A glutamate projecting from a helix marked one side of the site studied on an actinomycete dTDP-glucose 4,6-dehydratase, beside loops and strands bearing further acidic residues. A nanobody directed at this surface was edited stepwise, each mutant being made from the current lead and compared with it. All structures and outcomes were computed, and no affinity measurement supports them.

Target sequence: MDRSISGALPFVTTNVLGTQVLLDAARAAGVGRFVHVSTDEVYGSIAEGSWTETWPLAPNSPYAASKAGSDLLALAAHRTHGMDVVVTRCSNNYGPHQFPEKVIPLFVTNLLDGKPVPLYGDGGNVRDWLHVADHCRGIQLVLEKGRSGEVYHIGGGTELSNRELTERLLEACGAGWDMVRPVADRKGHDRRYSLDISKISEELGYSPRVGLADGLAATVAWYRDNRAWWEPLKSRAGL

Starting nanobody, numbered sequentially rather than by an antibody scheme: QVQLQESGGGLVQAGGSLRLSCAASGNRYSLNRLGWYRQAPGKEREFVAAISTDGSTKYADSVKGRFTISRDNAKNTVYLQMNSLKPEDTAVYYCASISRGYWGQGTQVTVSS

Co-folded model of the target and the binder:
């Protein structure tokens, strides 16, 4: 269940009001550049092809709508006040220190403990997976070289269905499909996200450096070696 | 998912020409915008040229007027015609799915003075 469906106000307060508060403060302080970090969810869902930065925003949840609103506030600050603002929209992140309720660390920590993992619906939902190190490098390129007032996509370049991701995680953890439990699909589960990263590649020289196989193996190793970090978080979250 | 195989690199004297080829396979969205990057020793990889299935192109400033990118949509093959080559064009040239950020193994181009 998307928590923003039953309680949208905290998301609007944090994402919309919070963004405007930060924009006003940054302008008053004379900040040289404001980099607004956003999400591919603002575009909604796409059956074929990939979103470019010029696609209309069509969010399907109150959370995604609040992020879209924050994007528009950031761009308006540039247009209205001449503030140096750049917006980034990223695909799904993974890597060390990700909270254990997210799909990759949930699967990894469950498999490390010999627990089953849930596969929602037909497992056909598609995401592009971006290692956090590549995301940070993309943000740094935008900070240093991005054109003021522009939007840049940052993606990992590898689309996978949830079924394909599950297979990769099972392999990386040395487990089999007997550990997978089918579950009824979530309401409002966006079918496919896909970003076109041509703009950041052509303008700023960005490319993903972490291949998915190596990135997943390193992520599994990190969670294996850092149980003291994630185990209390997972326990407190009731996972 | 995307496979990219470069060919046509080699040694050429300054002022000469080379034509690079790239055979691409993958889903149509990964093949929609193809192009070339290059990387000289000790330098960052840089964009060279891109072309979409509709024929629209983009070139880095350093190669405009000297390099021409083209493609054969039926064969999913992209070409880079490199004329008036300079020693600073020496690099490994990578065929790429520009929209997805995948690259091939690369082909060496060496321009002697």
């Amino acid at each position: 269940m998307d928590r923003s469906i039953s309680g949208a106000l905290p998301f609007v307060t944090t994402n919309v009001l919070g963004t405007q508060v930060l924009l006003d403060a940054a302008r008053a302080a004379g900040v040289g550049r404001f980099v607004h970090v956003s999400t591919d969810e603002v575009y909604g869902s796409i059956a074929e092809g990939s979103w470019t930065e010029t696609w209309p925003l069509a969010p399907n949840s109150p959370y995604a709508a609040s992020k879209a609103g924050s994007d528009l506030l950031a761009l308006a600050a540039h247009r209205t006040h001449g503030m140096d603002v750049v917006v980034t929209r990223c695909s799904n992140n993974y890597g060390p220190h990700q909270f254990p309720e997210k799909v990759i660390p949930l699967f990894v920590t469950n498999l490390l403990d010999g627990k089953p993992v849930p596969l929602y619906g037909d497992g056909g939902n598609v995401r592009d997976w971006l290692h956090v190190a590549d995301h940070c490098r993309g943000i740094q390129l935008v900070l240093e070289k991005g054109r003021s007032g522009e939007v840049y996509h940052i993606g990992g370049g590898t689309e996978l269905s949830n079924r394909e991701l599950t297979e990769r995680l099972l392999e990386a953890c040395g487990a089999g499909w007997d550990m997978v439990r089918p579950v009824a699909d979530r309401k409002g589960h966006d079918r496919r996200y896909s970003l076109d990263i041509s703009k950041i590649s052509e303008e700023l020289g960005y490319s993903p450096r972490v291949g998915l196989a190596d990135g997943l193996a390193a992520t599994v190793a990190w969670y294996r070696d850092n149980r003291a970090w994630w185990e209390p978080l997972k326990s407190r979250a009731g996972l | 998912q995307v496979q990219l195989q470069e060919s046509g690199g080699g040694l050429v004297q300054a002022g000469g020409s080379l034509r690079l080829s790239c055979a691409a396979s993958g889903n149509r969205y990964s093949l929609n915008r193809l192009g070339w990057y290059r990387q000289a020793p000790g330098k960052e990889r840089e964009f060279v040229a891109a072309i979409s299935t509709d024929g629209s192109t983009k070139y880095a400033d350093s190669v405009k007027g000297r390099f021409t990118i083209s493609r054969d949509n039926a064969k999913n093959t992209v070409y880079l015609q490199m004329n008036s080559l300079k020693p600073e064009d020496t690099a490994v040239y990578y065929c790429a799915s520009i929209s997805r950020g995948y690259w091939g193994q690369g082909t060496q181009v060496t321009v002697s003075s």

In the starting model, the target's glutamate, E202, formed a salt bridge with the nanobody's R33 in CDR1 and lay against framework F47 and CDR3 I98. Further along CDR3, S99 paired its backbone with target I197, and R100 formed a salt bridge with target E159.

The first mutant, R33P+Y102W, was far less likely to bind, by the model. R33 had supplied the charge opposite target E202, and Y102 in CDR3 had rested on target G157. The mutant could not be placed reliably. Proline cannot form the salt bridge and tryptophan needs more room, but their effects were not separated.

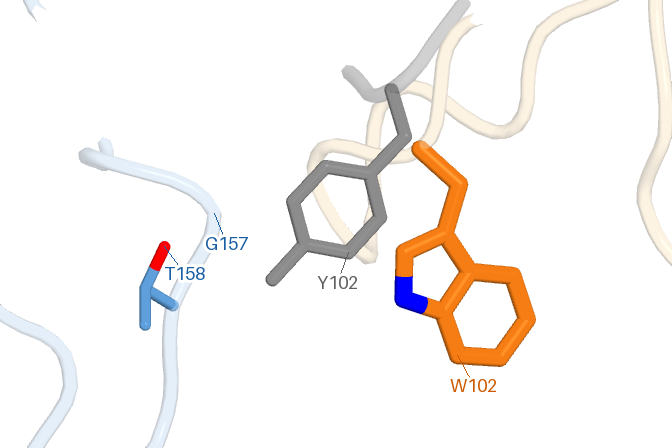
Y102W is overlaid on the earlier design's pose near target G157 and T158, with the old side chain gray, the new one orange and target residues blue. These views use one predicted model apiece and draw its polar contacts as dashes; the text counts only contacts that most of the models share.

G101D was expected to reduce affinity greatly. This CDR3 glycine had only grazed target I197 and P208, and no dependable complex emerged with aspartate. A carboxylate was probably ill suited to those nonpolar neighbours.

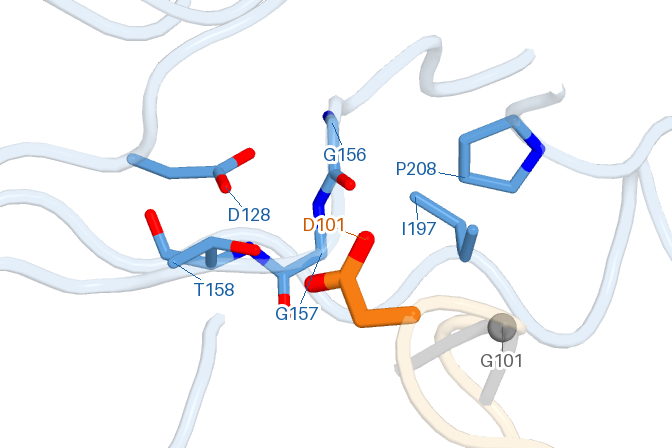
G101D is overlaid on the earlier design's pose, with target D128, I197 and P208.

Predicted affinity was also much lower for R33H, whose position on the target was uncertain. Histidine is shorter than arginine and mostly uncharged, so it presumably could not maintain the salt bridge to target E202.

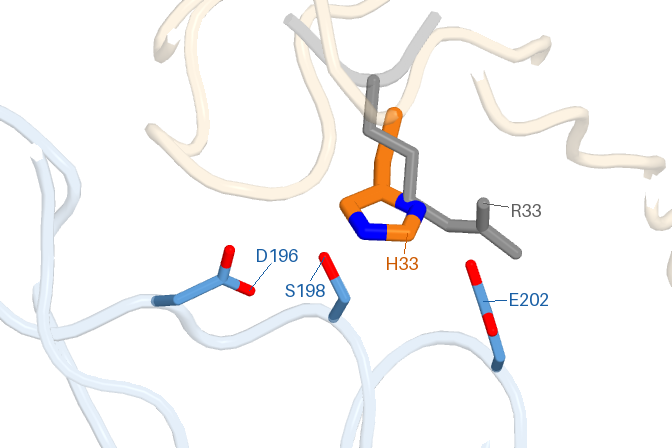
R33H is shown with target D196, S198 and E202.

I98L+S99V was predicted to strengthen binding and became the current lead. Like isoleucine, L98 lay against target S198 and E202, but its backbone now made hydrogen bonds to S198 and S201. V99 kept serine's contact with target D196 and its backbone bond to I197, while framework Y37 gained a hydrogen bond to the backbone of target S201. Moving the side-chain branch away from the main chain at position 98 may have let the loop settle more closely.

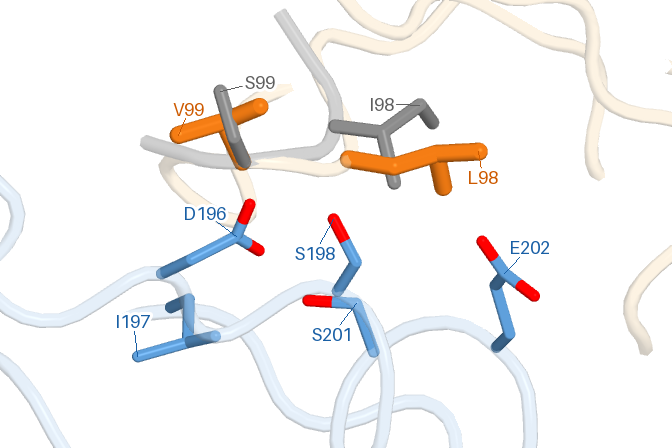
I98L+S99V is shown with target D196, I197, S198, S201 and E202.

For L98K+Y102F, the predicted effect was strongly negative, and no reliable arrangement was found. Lysine put a charge where leucine had fitted against target S198 and E202. Phenylalanine lacked the hydroxyl of Y102, which in the current lead hydrogen-bonded to target T158 and touched G157 and P208. Either edit could have been responsible.

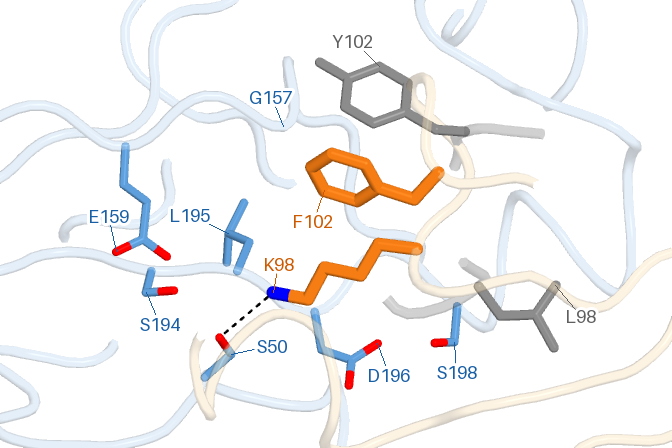
L98K+Y102F is shown with target G157, E159, D196 and S198.

G101H made the nanobody much less likely to bind, by the model. Histidine pressed against target I197, S207 and P208, which glycine had merely brushed. However, the nanobody's Y37 lost its bond to target S201, its K58 went from a salt bridge to simple contact with target E202, and its E44 switched partners from target K145 to R209. The rigid, polar ring may have filled the space at the cost of shifting the surrounding interface.

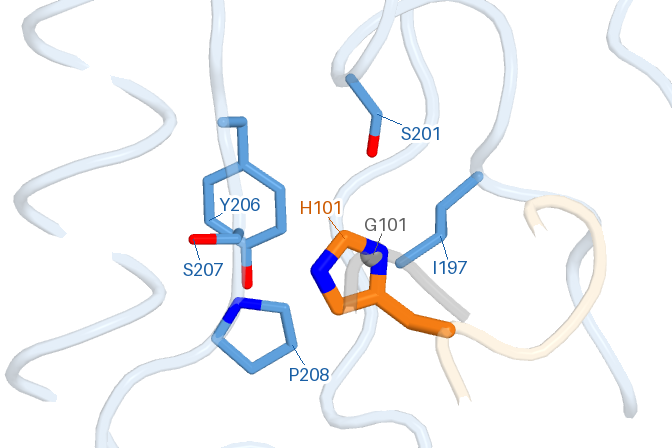
G101H is shown with target I197, S201, S207 and P208.

L98D+G101E was predicted to weaken binding severely. It replaced both the leucine against target S198 and E202 and the glycine near target I197, and the new contacts could not be established. Repulsion between the added carboxylates and this acidic site was a plausible cause.

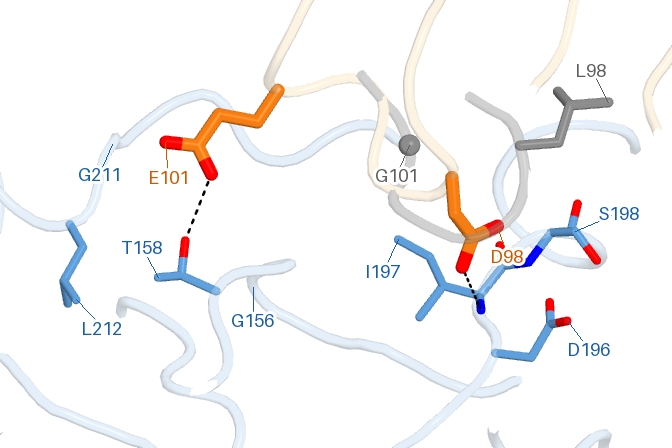
L98D+G101E is shown with target T158, D196, I197 and S198.

With R33K+A50Q, predicted affinity was far lower, and the model settled on no trustworthy complex. R33 had paired with target E202, which A50 in CDR2 scarcely reached. Lysine retains the charge but lacks arginine's broad guanidinium group, and glutamine may have crowded the same spot.

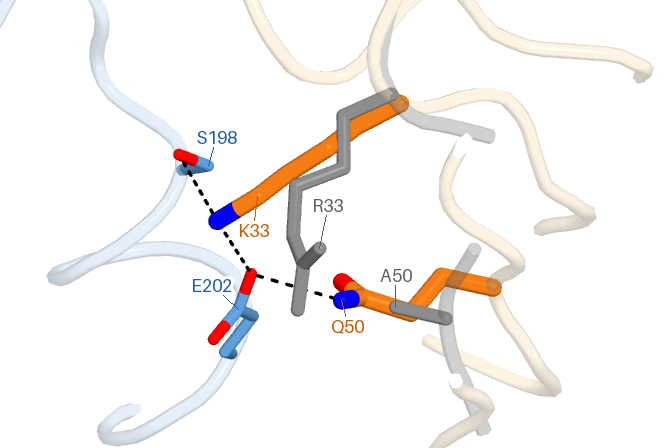
R33K+A50Q is shown with target S198 and E202.

R33K+L98H was likewise expected to reduce affinity sharply. It altered both a charged and a nonpolar partner of target E202, leaving the binding geometry unresolved. Since lysine again came with another edit, its own cost remained unknown.

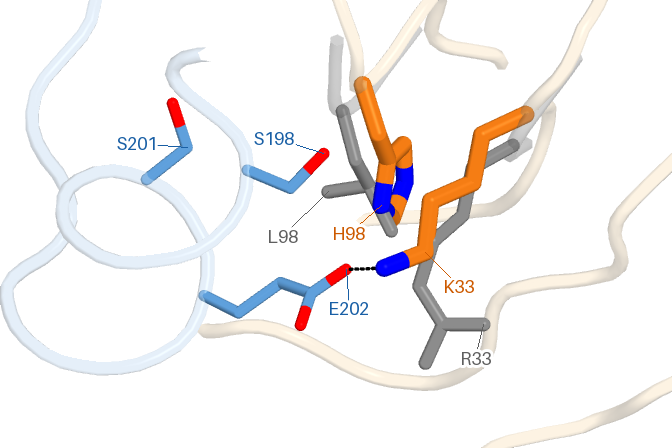
R33K+L98H is shown with target S198, S201 and E202.

The reversion L98I had a large negative predicted effect. Leucine had packed on target S198 and E202 with its backbone hydrogen-bonded alongside, whereas isoleucine yielded no credible placement. This isolated leucine's importance, at least alongside V99. Because the two residues are isomers, shape probably mattered more than hydrophobicity alone.

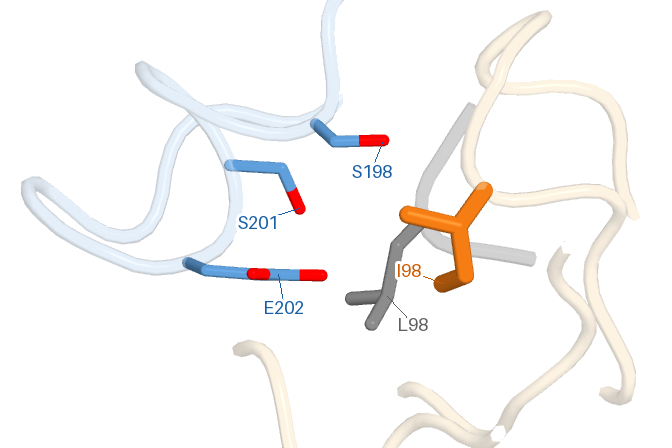
L98I is shown with target S198, S201 and E202.

G101L was expected to enhance affinity and was carried forward. Leucine turned glycine's glancing approach into packing against target I197, S201 and S207. The nanobody's Y37 now bonded to the side chain of S201 instead of its backbone, although its E44 and K58 lost their salt bridges to target K145 and E202, with K58 staying in contact. Given the results with histidine and the acids, this space appeared to suit an aliphatic side chain.

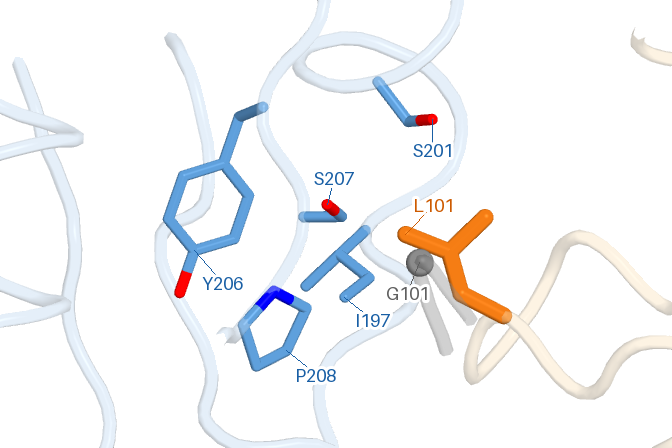
G101L is shown with target I197, S201, Y206 and S207.

In CDR1, R28H+Y29K was predicted to weaken binding greatly. R28 had formed a salt bridge with target E48, while Y29 hydrogen-bonded to E48 and lay over it and G49. The mutant's contacts were indeterminate, but a lysine apparently could not make up for losing both the arginine and the tyrosine.

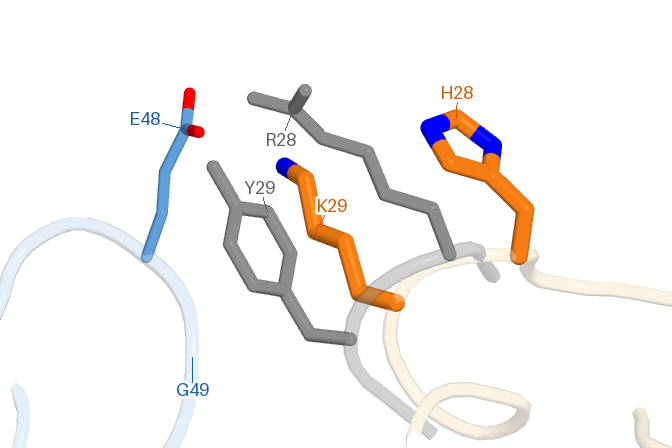
R28H+Y29K is shown with target E48 and G49.

Predicted affinity was higher with V99P, which became the current lead. Proline preserved valine's contact with target D196 and the backbone bond to I197, for which its carbonyl could still serve as acceptor. Relative to the preceding lead, the nanobody gained a backbone hydrogen bond from L98 to target S198 and a salt bridge from E44 to target R209. Its R100 traded packing on target G157 for a bond to that residue's backbone, lost a bond to target S194, and escaped the like charge of target R192. Proline may have held the loop in a favourable conformation.

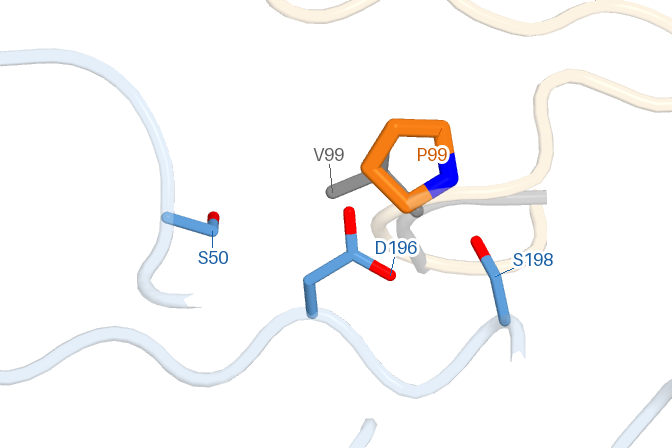
V99P is shown with target S50, D196 and S198.

R33K+R100N was far less likely to bind, by the model. K33 kept the salt bridge to target E202 and added a hydrogen bond to S198, although the nanobody's L98 exchanged its own bond to S198 for packing. N100 retained the bond to the backbone of target L195, but lost arginine's bond to G157 and its salt bridges with D128 and E159. These losses pointed to position 100, without excluding a cost from lysine.

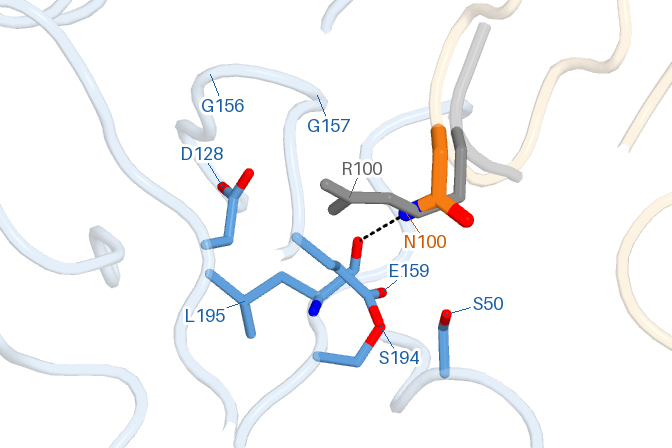
R100N is shown with target D128, G157, E159 and L195.

P99I was expected to reduce affinity, and proline was retained. Isoleucine made the same contacts with target D196 and I197, so these did not explain the difference. Nearby, L98 lost its backbone bond to target S198, and R100 went from bonding with target G157 to resting against it, while Y102 gained a bond there. This was consistent with proline acting through loop shape.

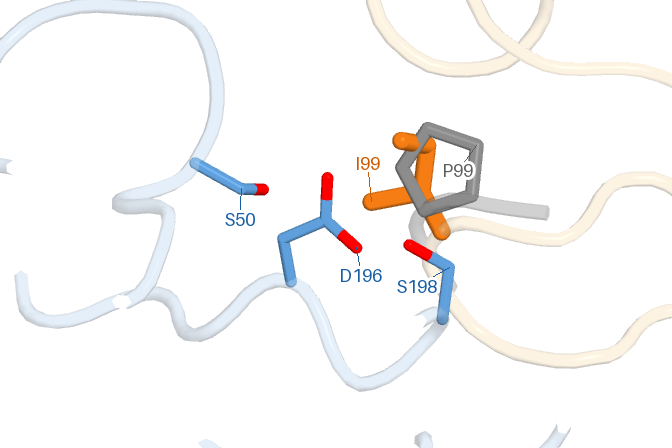
P99I is shown with target S50, D196 and S198.

The best design overall was therefore I98L+S99P+G101L, which had a confidently modelled interface and a much higher predicted affinity than the starting nanobody.

Final sequence: QVQLQESGGGLVQAGGSLRLSCAASGNRYSLNRLGWYRQAPGKEREFVAAISTDGSTKYADSVKGRFTISRDNAKNTVYLQMNSLKPEDTAVYYCASLPRLYWGQGTQVTVSS

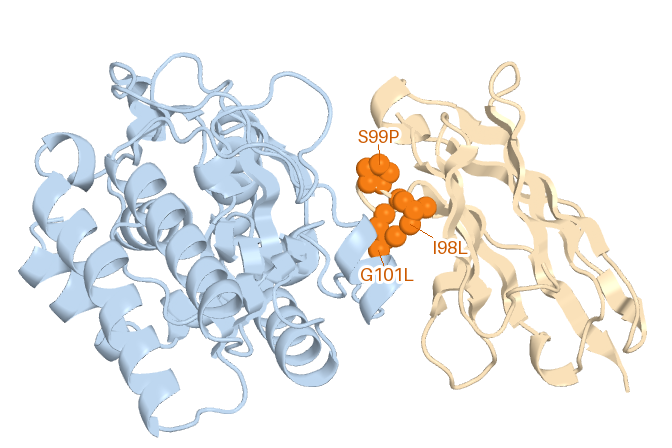
The final complex is shown with the target pale blue, the nanobody pale orange and side chains that differ from the start as orange spheres.

Taken together, the predictions favoured a binder with a closely fitted, nonpolar CDR3 segment and arginines facing the target's acids. The preferred residues were leucine at 98 against target E202, proline at 99 over target D196 with its backbone bonded to I197, and leucine at 101 against target I197, S201 and S207. Around them, the models supported keeping R33 opposite target E202, R100 between target D128 and E159, and the R28 and Y29 pair beside target E48, although the evidence for positions 28, 29 and 100 came from combined edits. They disfavoured isoleucine at 98 once valine occupied 99, aspartate or histidine at 101, and every mutant that put a polar or charged residue at 98 or replaced R33.